Interviewer: The target is a bacterial PIN domain-containing protein.

Target sequence: MRVFLDANILFSAAKSDGAVRAMLQLLVDRGHDCRADAYVVAEARRNLTAKGPEALDVLNTLLADLQIAAATPAAEQSGDLDWLPEKDRPVLAAAIRLACEVLVTGDRTHFGPGYGQTFGGVTIHSPRSLVEQLLA

Starting minibinder sequence: MKMTKKEQLKKAKKMYKKALKAMKKGDRKKFRKLLSKYIKFLLKNKALEDKEVREQFIDVAFYEIDNYGFDEFYNPNAPDYEELKKKQ

The two are predicted to dock like this:
């Protein structure tokens, strides 16, 4: 399964030995293709620099198990994106362009209306719903 | 000294109850510490193969993420569960 990781997933997995890190470990150990791009990686680094710089080395270790793409140029962003705030549109657009099957995000406020729905072949999951599917 | 599968499942359920108790008390620091140990134990012992253990893991593992979101979840000064009550 090809899974795109939002910045908050990278942040949580790097900062805590908790459920999100466990989810990422399960995905990688089962041979799933975990993807991110420079846009979400940069946001995760900014957030860790501000809120948990001790975890930056852990983030770098986690990124080694991912396929990291360049950010999607604004002119190449396509799909049904208007329901999202402008700052989140690059995240879904990247998942679509990278042919991911899943976008996993903890941002219930902005992505929550799209949980369980499919956009451009990408189904949006919360960390909980993705782990429920992985363990079923 | 190696645990049997039955002993592993029994310990997993005991660790779940400890984490659940800390969660219900709103003791966010203790809950996170207990959850980390619980998850490490489950993955090391492949305890998630058991249906009851899977359900217990799901019940506690994503509670803070589902109710607070990531940024508030990792704010060290955020009130654990009082803010949720005020928003109801």
């Amino acid at each position: 399964m090809r899974v795109f990781l939002d910045a908050n997933i990278l942040f949580s997995a790097a900062k805590s030995d908790g459920a999100v890190r466990a989810m990422l470990q399960l995905l990688v150990d089962r041979g799933h293709d975990c993807r991110a791009d420079a846009y979400v990686v940069a946001e995760a680094r900014r957030n860790l620099t501000a809120k948990g710089p001790e975890a930056l080395d852990v983030l770098n270790t986690l990124l080694a198990d991912l396929q990291i793409a360049a950010a999607t140029p604004a002119a190449e962003q396509s799909g049904d994106l208007d329901w999202l705030p402008e700052k989140d549109r690059p995240v879904l657009a990247a998942a679509i362009r990278l042919a991911c099957e899943v976008l996993v995000t903890g941002d219930r406020t902005h992505f929550g209306p799209g949980y369980g729905q499919t956009f451009g072949g990408v189904t949006i999951h919360s960390p909980r719903s993705l782990v429920e599917q992985l363990l079923a | 000294m190696k645990m049997t599968k039955k002993e592993q499942l029994k310990k997993a359920k005991k660790m779940y109850k400890k984490a659940l108790k800390a969660m219900k008390k709103g003791d966010r620091k203790k809950f996170r510490k207990l959850l980390s140990k619980y998850i490490k134990f489950l993955l090391k012992n492949k305890a998630l193969e058991d249906k009851e253990v899977r359900e217990q893991f799901i019940d506690v593992a994503f509670y803070e993420i589902d109710n607070y979101g990531f940024d508030e979840f990792y704010n060290p000064n955020a009130p654990d569960y009082e803010e949720l009550k005020k928003k109801q």

All structures and outcomes here are computed predictions, untested by experiment.

The first variant of the binder is D66A+D71Q. What do the original residues touch?

Designer: Asp66, in the binder's third helix, forms a salt bridge with target Arg128 and a backbone hydrogen bond to target Arg108. Asp71, in a loop, grazes target Lys51. The pair is predicted to be deleterious. Neither replacement holds a contact, and the binder shifts. Losing an acid beside two arginines plausibly hurts, though either mutation could be responsible.

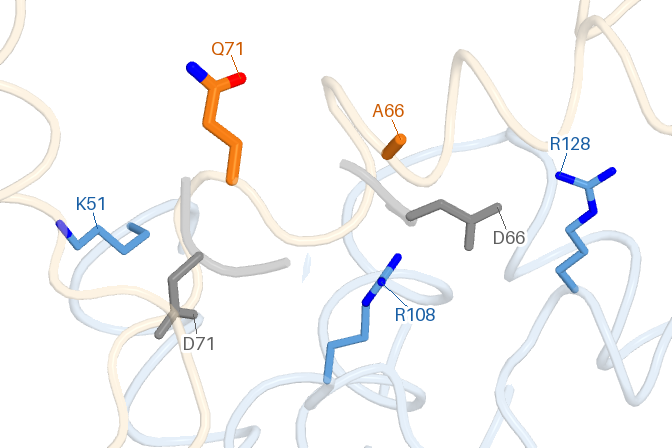
D66A+D71Q near target Lys51, Arg108 and Arg128, with old side chains gray, new ones orange and target residues blue. In every panel, a dashed line is a polar contact in that particular model; the text follows the consensus of the predictions, so the two can differ.

Interviewer: What about L43M+F57Y?

Designer: Leu43, in the second helix, rests on target Ala22 and Leu26; Phe57, in the third, on target Leu135. The prediction is neutral, so the starting design remains the template for further mutations. The pose shifts, with Met43 meeting target Gln25 and Leu26 and Tyr57 keeping Leu135. Similar side chains apparently do similar work.

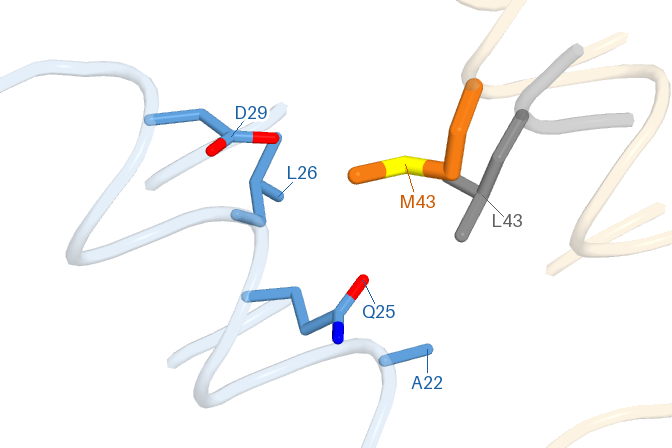
L43M with target Ala22, Gln25, Leu26 and Asp29.

Interviewer: And S36K+F70V?

Designer: Ser36, in the second helix, hydrogen-bonds to target Asp17. Phe70, in the loop after the third helix, nestles among target Asn8, Ile9, Ser12, Val20, Gly106 and Pro127. This variant is a poorer predicted binder. Lys36 loses the hydrogen bonds, and Val70 reaches only Asn8 and Gly106 of that pocket. Either loss could account for it.

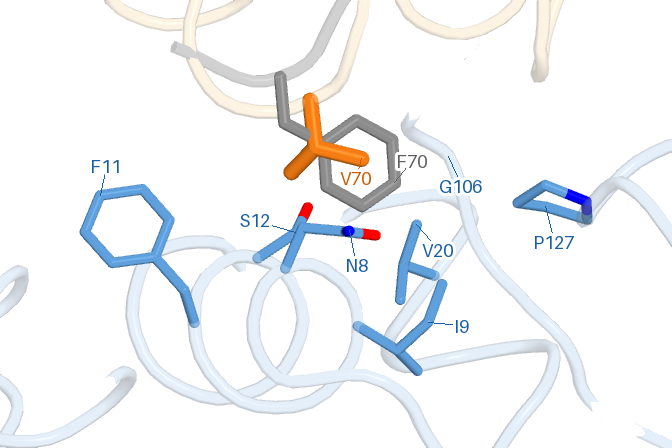
F70V with target Asn8, Ile9, Ser12, Val20, Gly106 and Pro127.

Interviewer: How does N67K fare?

Designer: Asn67, in the third helix, has no lasting contact with the target. The mutation is predicted to be beneficial and enters the template. Lys67 makes no steady contact either. Binder Ile58 gains target Leu135 while binder Tyr74 loses a hydrogen bond to target Ser12, which leaves the gain without a clear explanation.

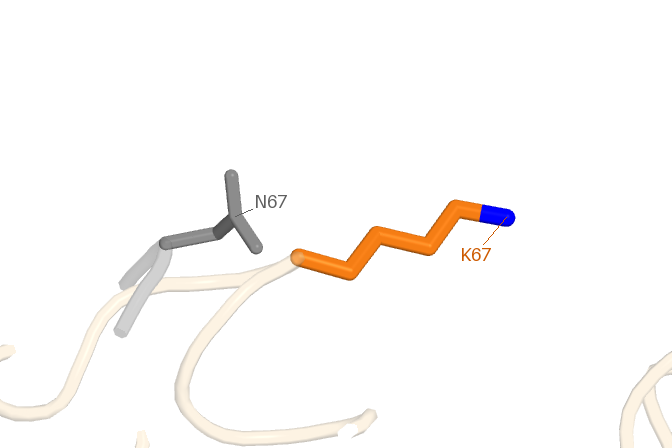
N67K, with no target residue close enough to draw.

Interviewer: What happens with L35F+Y74V?

Designer: Leu35, in the second helix, brushes target Gly18, while the loop's Tyr74 lies against target Asn8, Phe11 and Asn47. Predicted affinity is much lower. Phe35 adds contact with target Gly18 and Ala19, but Val74 hardly reaches Asn8 and Phe11. The lost aromatic surface may be the cost, although crowding by Phe35 could contribute.

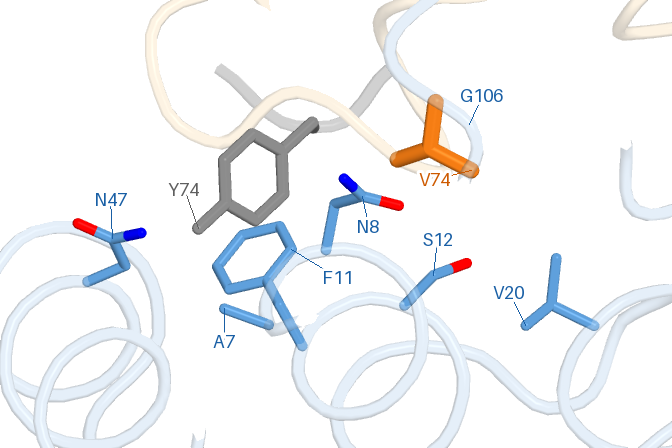
Y74V with target Asn8, Phe11 and Asn47.

Interviewer: And L43F, on its own?

Designer: In the template, Leu43 touches target Gln25 and Leu26. The variant comes out ahead in the prediction and becomes the template. The binder shifts, Phe43 spans target Ala22, Gln25 and Leu26, and binder Phe57 also reaches Ala22. A broad ring probably covers this largely nonpolar helix face better than leucine or methionine.

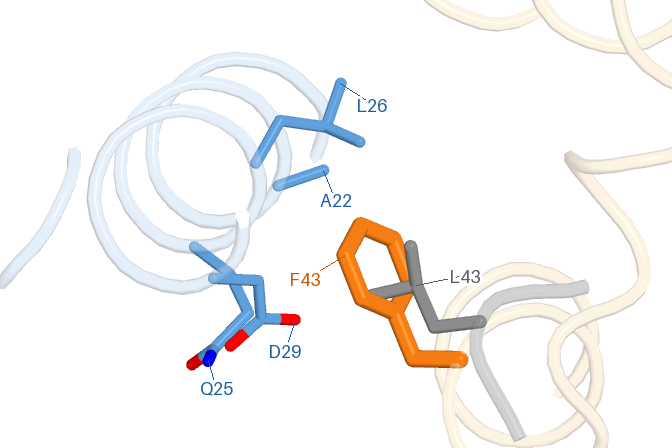
L43F with target Ala22, Gln25, Leu26 and Asp29.

Interviewer: What does F43T do?

Designer: It replaces the ring covering those three target residues, and scores far below the template. Thr43 holds no contact, and binder Phe57 loses target Ala22. Threonine seems too short and polar for this patch.

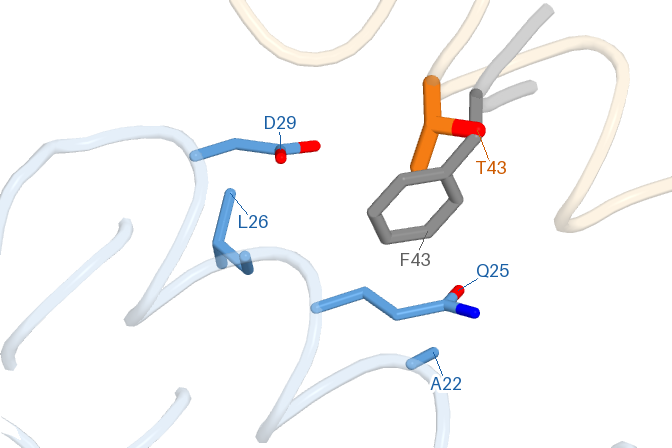
F43T with target Ala22, Gln25, Leu26 and Asp29.

Interviewer: How about R32M+F70G?

Designer: Arg32, in the second helix, has no stable partner on the target. Phe70 sits against target Asn8, Val20, Gly106 and Pro127. The pair comes out behind in the prediction. Met32 skims target Ser16 and Gly18, and Gly70 leaves the pocket empty. That suggests the ring matters, though, as with valine, a second mutation clouds the comparison.

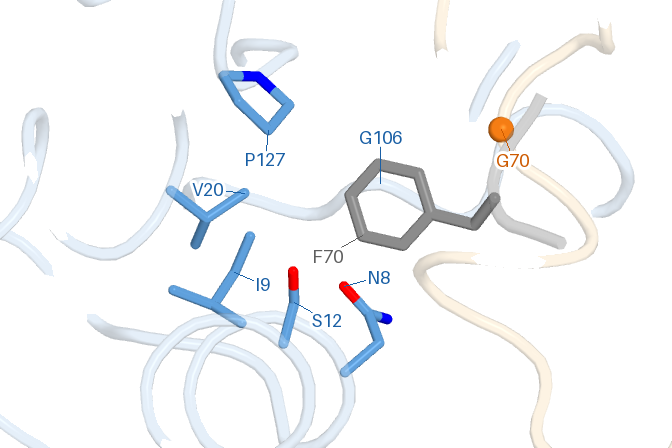
F70G with target Asn8, Val20, Gly106 and Pro127.

Interviewer: And S36R?

Designer: Ser36 lies against target Asp17 and hydrogen-bonds to it. Arginine is predicted to be deleterious. It still touches Asp17 but forms no hydrogen bond or salt bridge, and binder Ile39 and Phe57 lose target Ala22. Like lysine, it may be too long to address an acid this close, despite the complementary charge.

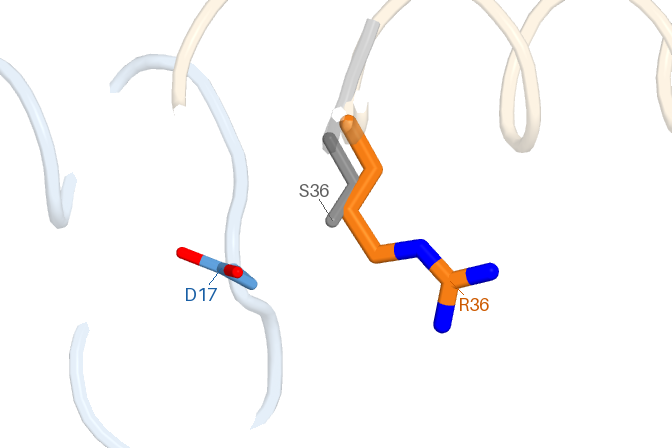
S36R with target Asp17.

Interviewer: What about E64P?

Designer: Glu64, in the third helix, makes no steady target contact. Predicted affinity is lower. Pro64 makes none either, and binder Phe70 loses target Val20. Proline lacks the backbone hydrogen a helix needs, so it may distort the segment leading into the loop.

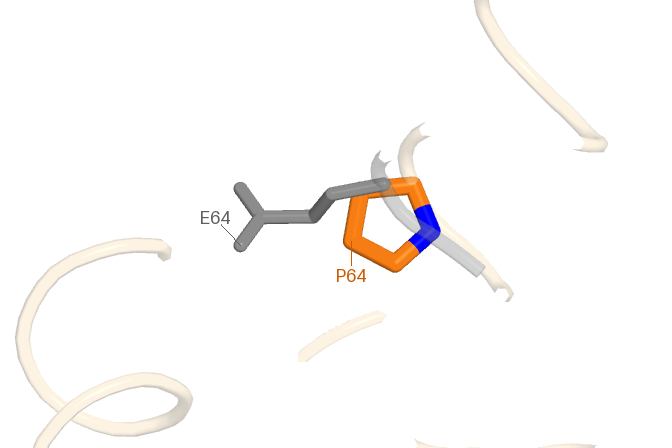
E64P, with no target residue close enough to draw.

Interviewer: How does A61F turn out?

Designer: Ala61, also in the third helix, just grazes target Ala19. The variant is a far poorer predicted binder, with no reliable placement on the target and so no contacts to interpret. There is probably too little room for a ring.

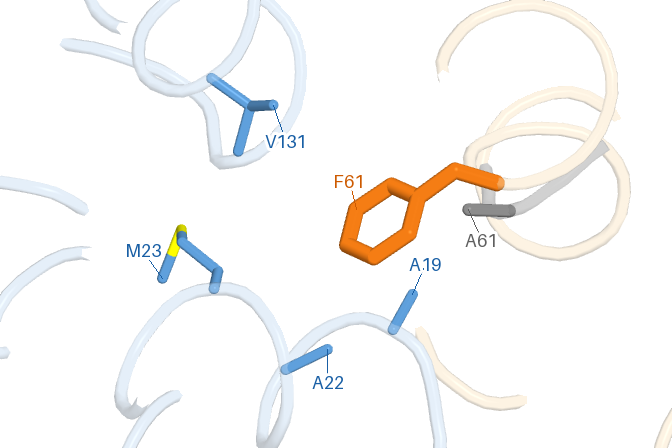
A61F with target Ala19, Ala22, Met23 and Val131.

Interviewer: And L48Y?

Designer: Leu48, in the loop between the second and third helices, lightly touches target Leu26. Tyrosine scores below the template. It reaches target Leu135, but binder Ile58 loses that same residue, Phe43 loses target Gln25, and Phe57 loses target Ala22. The larger side chain appears to win its contact at its neighbors' expense.

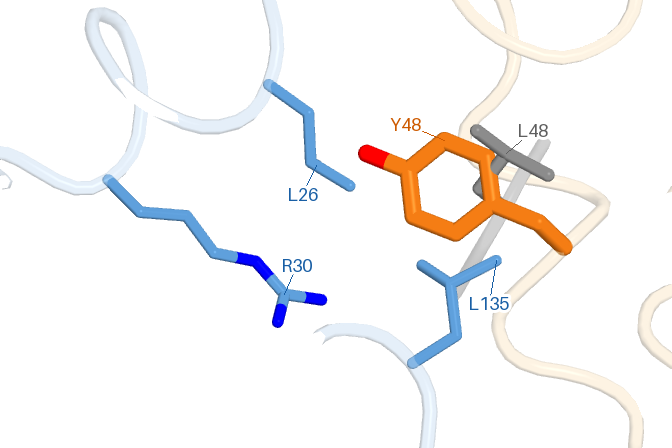
L48Y with target Leu26, Arg30 and Leu135.

Interviewer: What does F73W bring?

Designer: Phe73, in the loop after the third helix, only brushes target Phe11 and Lys15. Tryptophan is predicted to be neutral and is not kept. It sits more fully against both, and binder Tyr74 gains contacts, including a hydrogen bond to target Glu43. However, binder Pro76 loses target Phe11 and Asn47, so the changes may cancel.

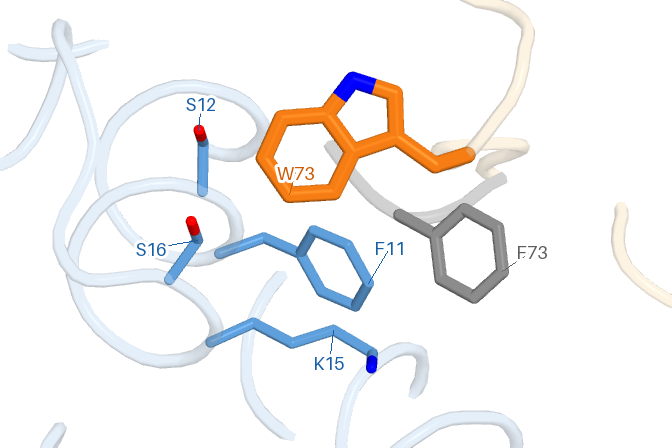
F73W with target Phe11, Ser12, Lys15 and Ser16.

Interviewer: What about A61P?

Designer: This replaces the alanine next to target Ala19. It comes out far behind in the prediction, and no dependable pose emerges. Proline is small, so disruption of the helix is a likelier cause than bulk.

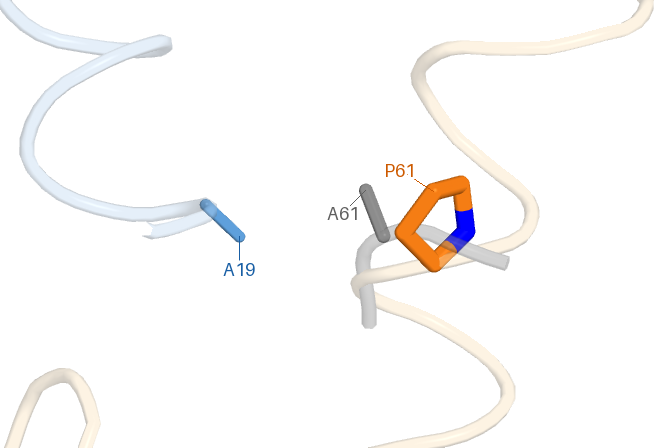
A61P laid onto the template's pose, with target Ala19.

Interviewer: And I39T+F62M?

Designer: Ile39, in the second helix, covers target Gly18 and Ala22. Phe62, in the third, contacts target Ala19, Pro127, Arg128 and Val131. Predicted affinity is much lower. The binder shifts, Thr39 scarcely reaches Ala22, and Met62 keeps only Arg128 and Val131. Nonpolar packing thins at both sites, and their effects cannot be separated.

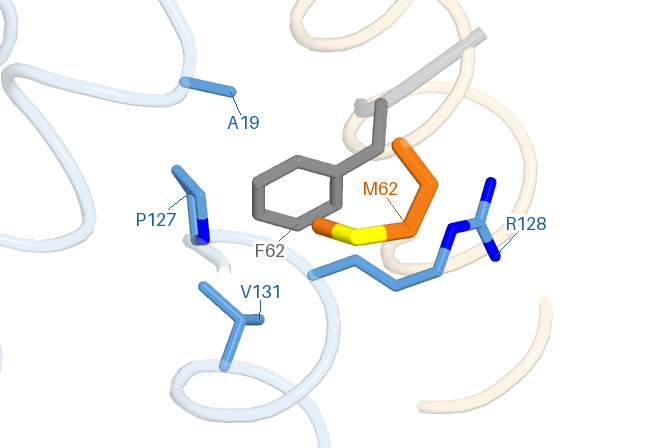
F62M with target Ala19, Pro127, Arg128 and Val131.

Interviewer: How does A61L compare?

Designer: Again the starting point is alanine's light touch on target Ala19. Leucine scores below the template, though less severely than phenylalanine or proline. It settles against Ala19, but binder Ile39 loses target Gly18 and binder Phe57 loses target Ala22. Extra bulk may wedge the surfaces apart.

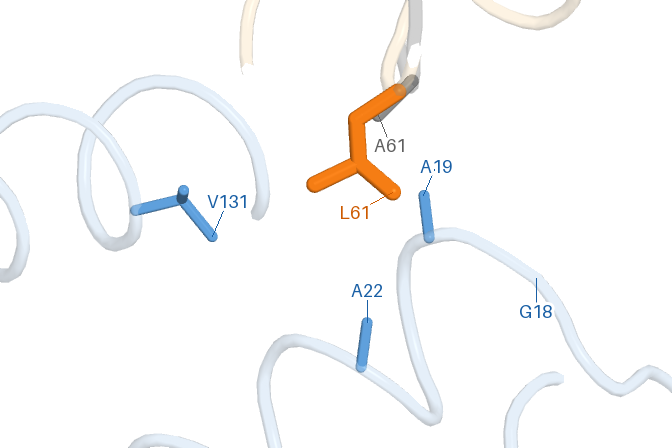
A61L with target Gly18, Ala19, Ala22 and Val131.

Interviewer: What happens with I39A+F62M?

Designer: Ile39 starts on target Gly18 and Ala22, and Phe62 on the patch around target Pro127. The pair is predicted to be strongly deleterious, with no trustworthy pose. The threonine version retained one, which hints that side-chain size at 39 matters, but both variants also carry Met62.

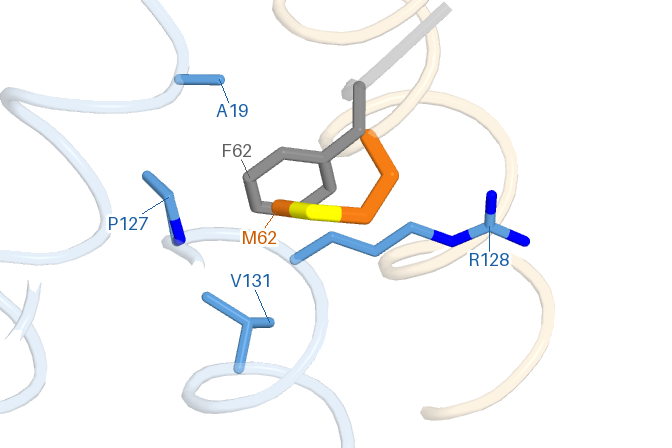
F62M with target Ala19, Pro127, Arg128 and Val131.

Interviewer: And I58M+F62H?

Designer: Ile58, in the third helix, leans on target Glu132 and Leu135, with Phe62 a turn away on target Ala19, Pro127, Arg128 and Val131. This variant is a better predicted binder and becomes the template. The pose shifts. Met58 keeps both partners, while His62 lies against target Arg128 and Glu132 and hydrogen-bonds to the Arg128 backbone. A polar ring may suit these charged neighbors, though neither mutation can be credited alone.

Binder Arg32 also gains a hydrogen bond to target Ser16, and binder Glu64 and Ile65 engage target Ala19. Those contacts appear with D66A+D71Q and I39T+F62M too, so they cannot explain the gain by themselves.

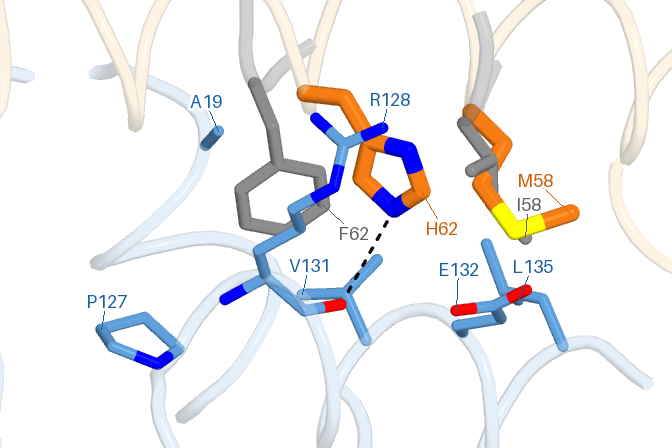
I58M+F62H with target Ala19, Pro127, Arg128, Val131, Glu132 and Leu135.

Interviewer: Which design is best overall?

Designer: The one carrying L43F+I58M+F62H+N67K. It scores far above the starting design, with a confidently predicted interface.

Final sequence: MKMTKKEQLKKAKKMYKKALKAMKKGDRKKFRKLLSKYIKFLFKNKALEDKEVREQFMDVAHYEIDKYGFDEFYNPNAPDYEELKKKQ

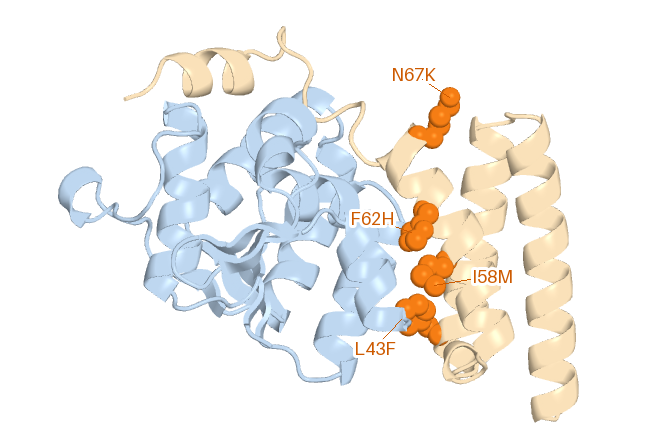
The final complex, with the target pale blue, the binder pale orange and side chains differing from the start as orange spheres.

Interviewer: So what does this target want from a binder?

Designer: The predictions most clearly favor a large nonpolar ring at binder position 43, over target Ala22, Gln25 and Leu26, a small alanine at 61 beside target Ala19, and a short hydrogen-bonding serine at 36 for target Asp17.

Evidence from paired mutations is less certain. It favors isoleucine at 39 over target Gly18 and Ala22, an acid at 66 for target Arg108 and Arg128, phenylalanine at 70 in the pocket by target Val20 and Pro127, and an aromatic at 74 near target Asn8. Methionine at 58 with histidine at 62 suits the stretch from target Arg128 to Leu135. Lysine at 67 is favored for reasons the contacts leave open.

The predictions argue against proline at 61 or 64 in the third helix, long basic side chains at 36, added bulk at 48 or 61, and shrinking the nonpolar side chains at 39, 43 and 70.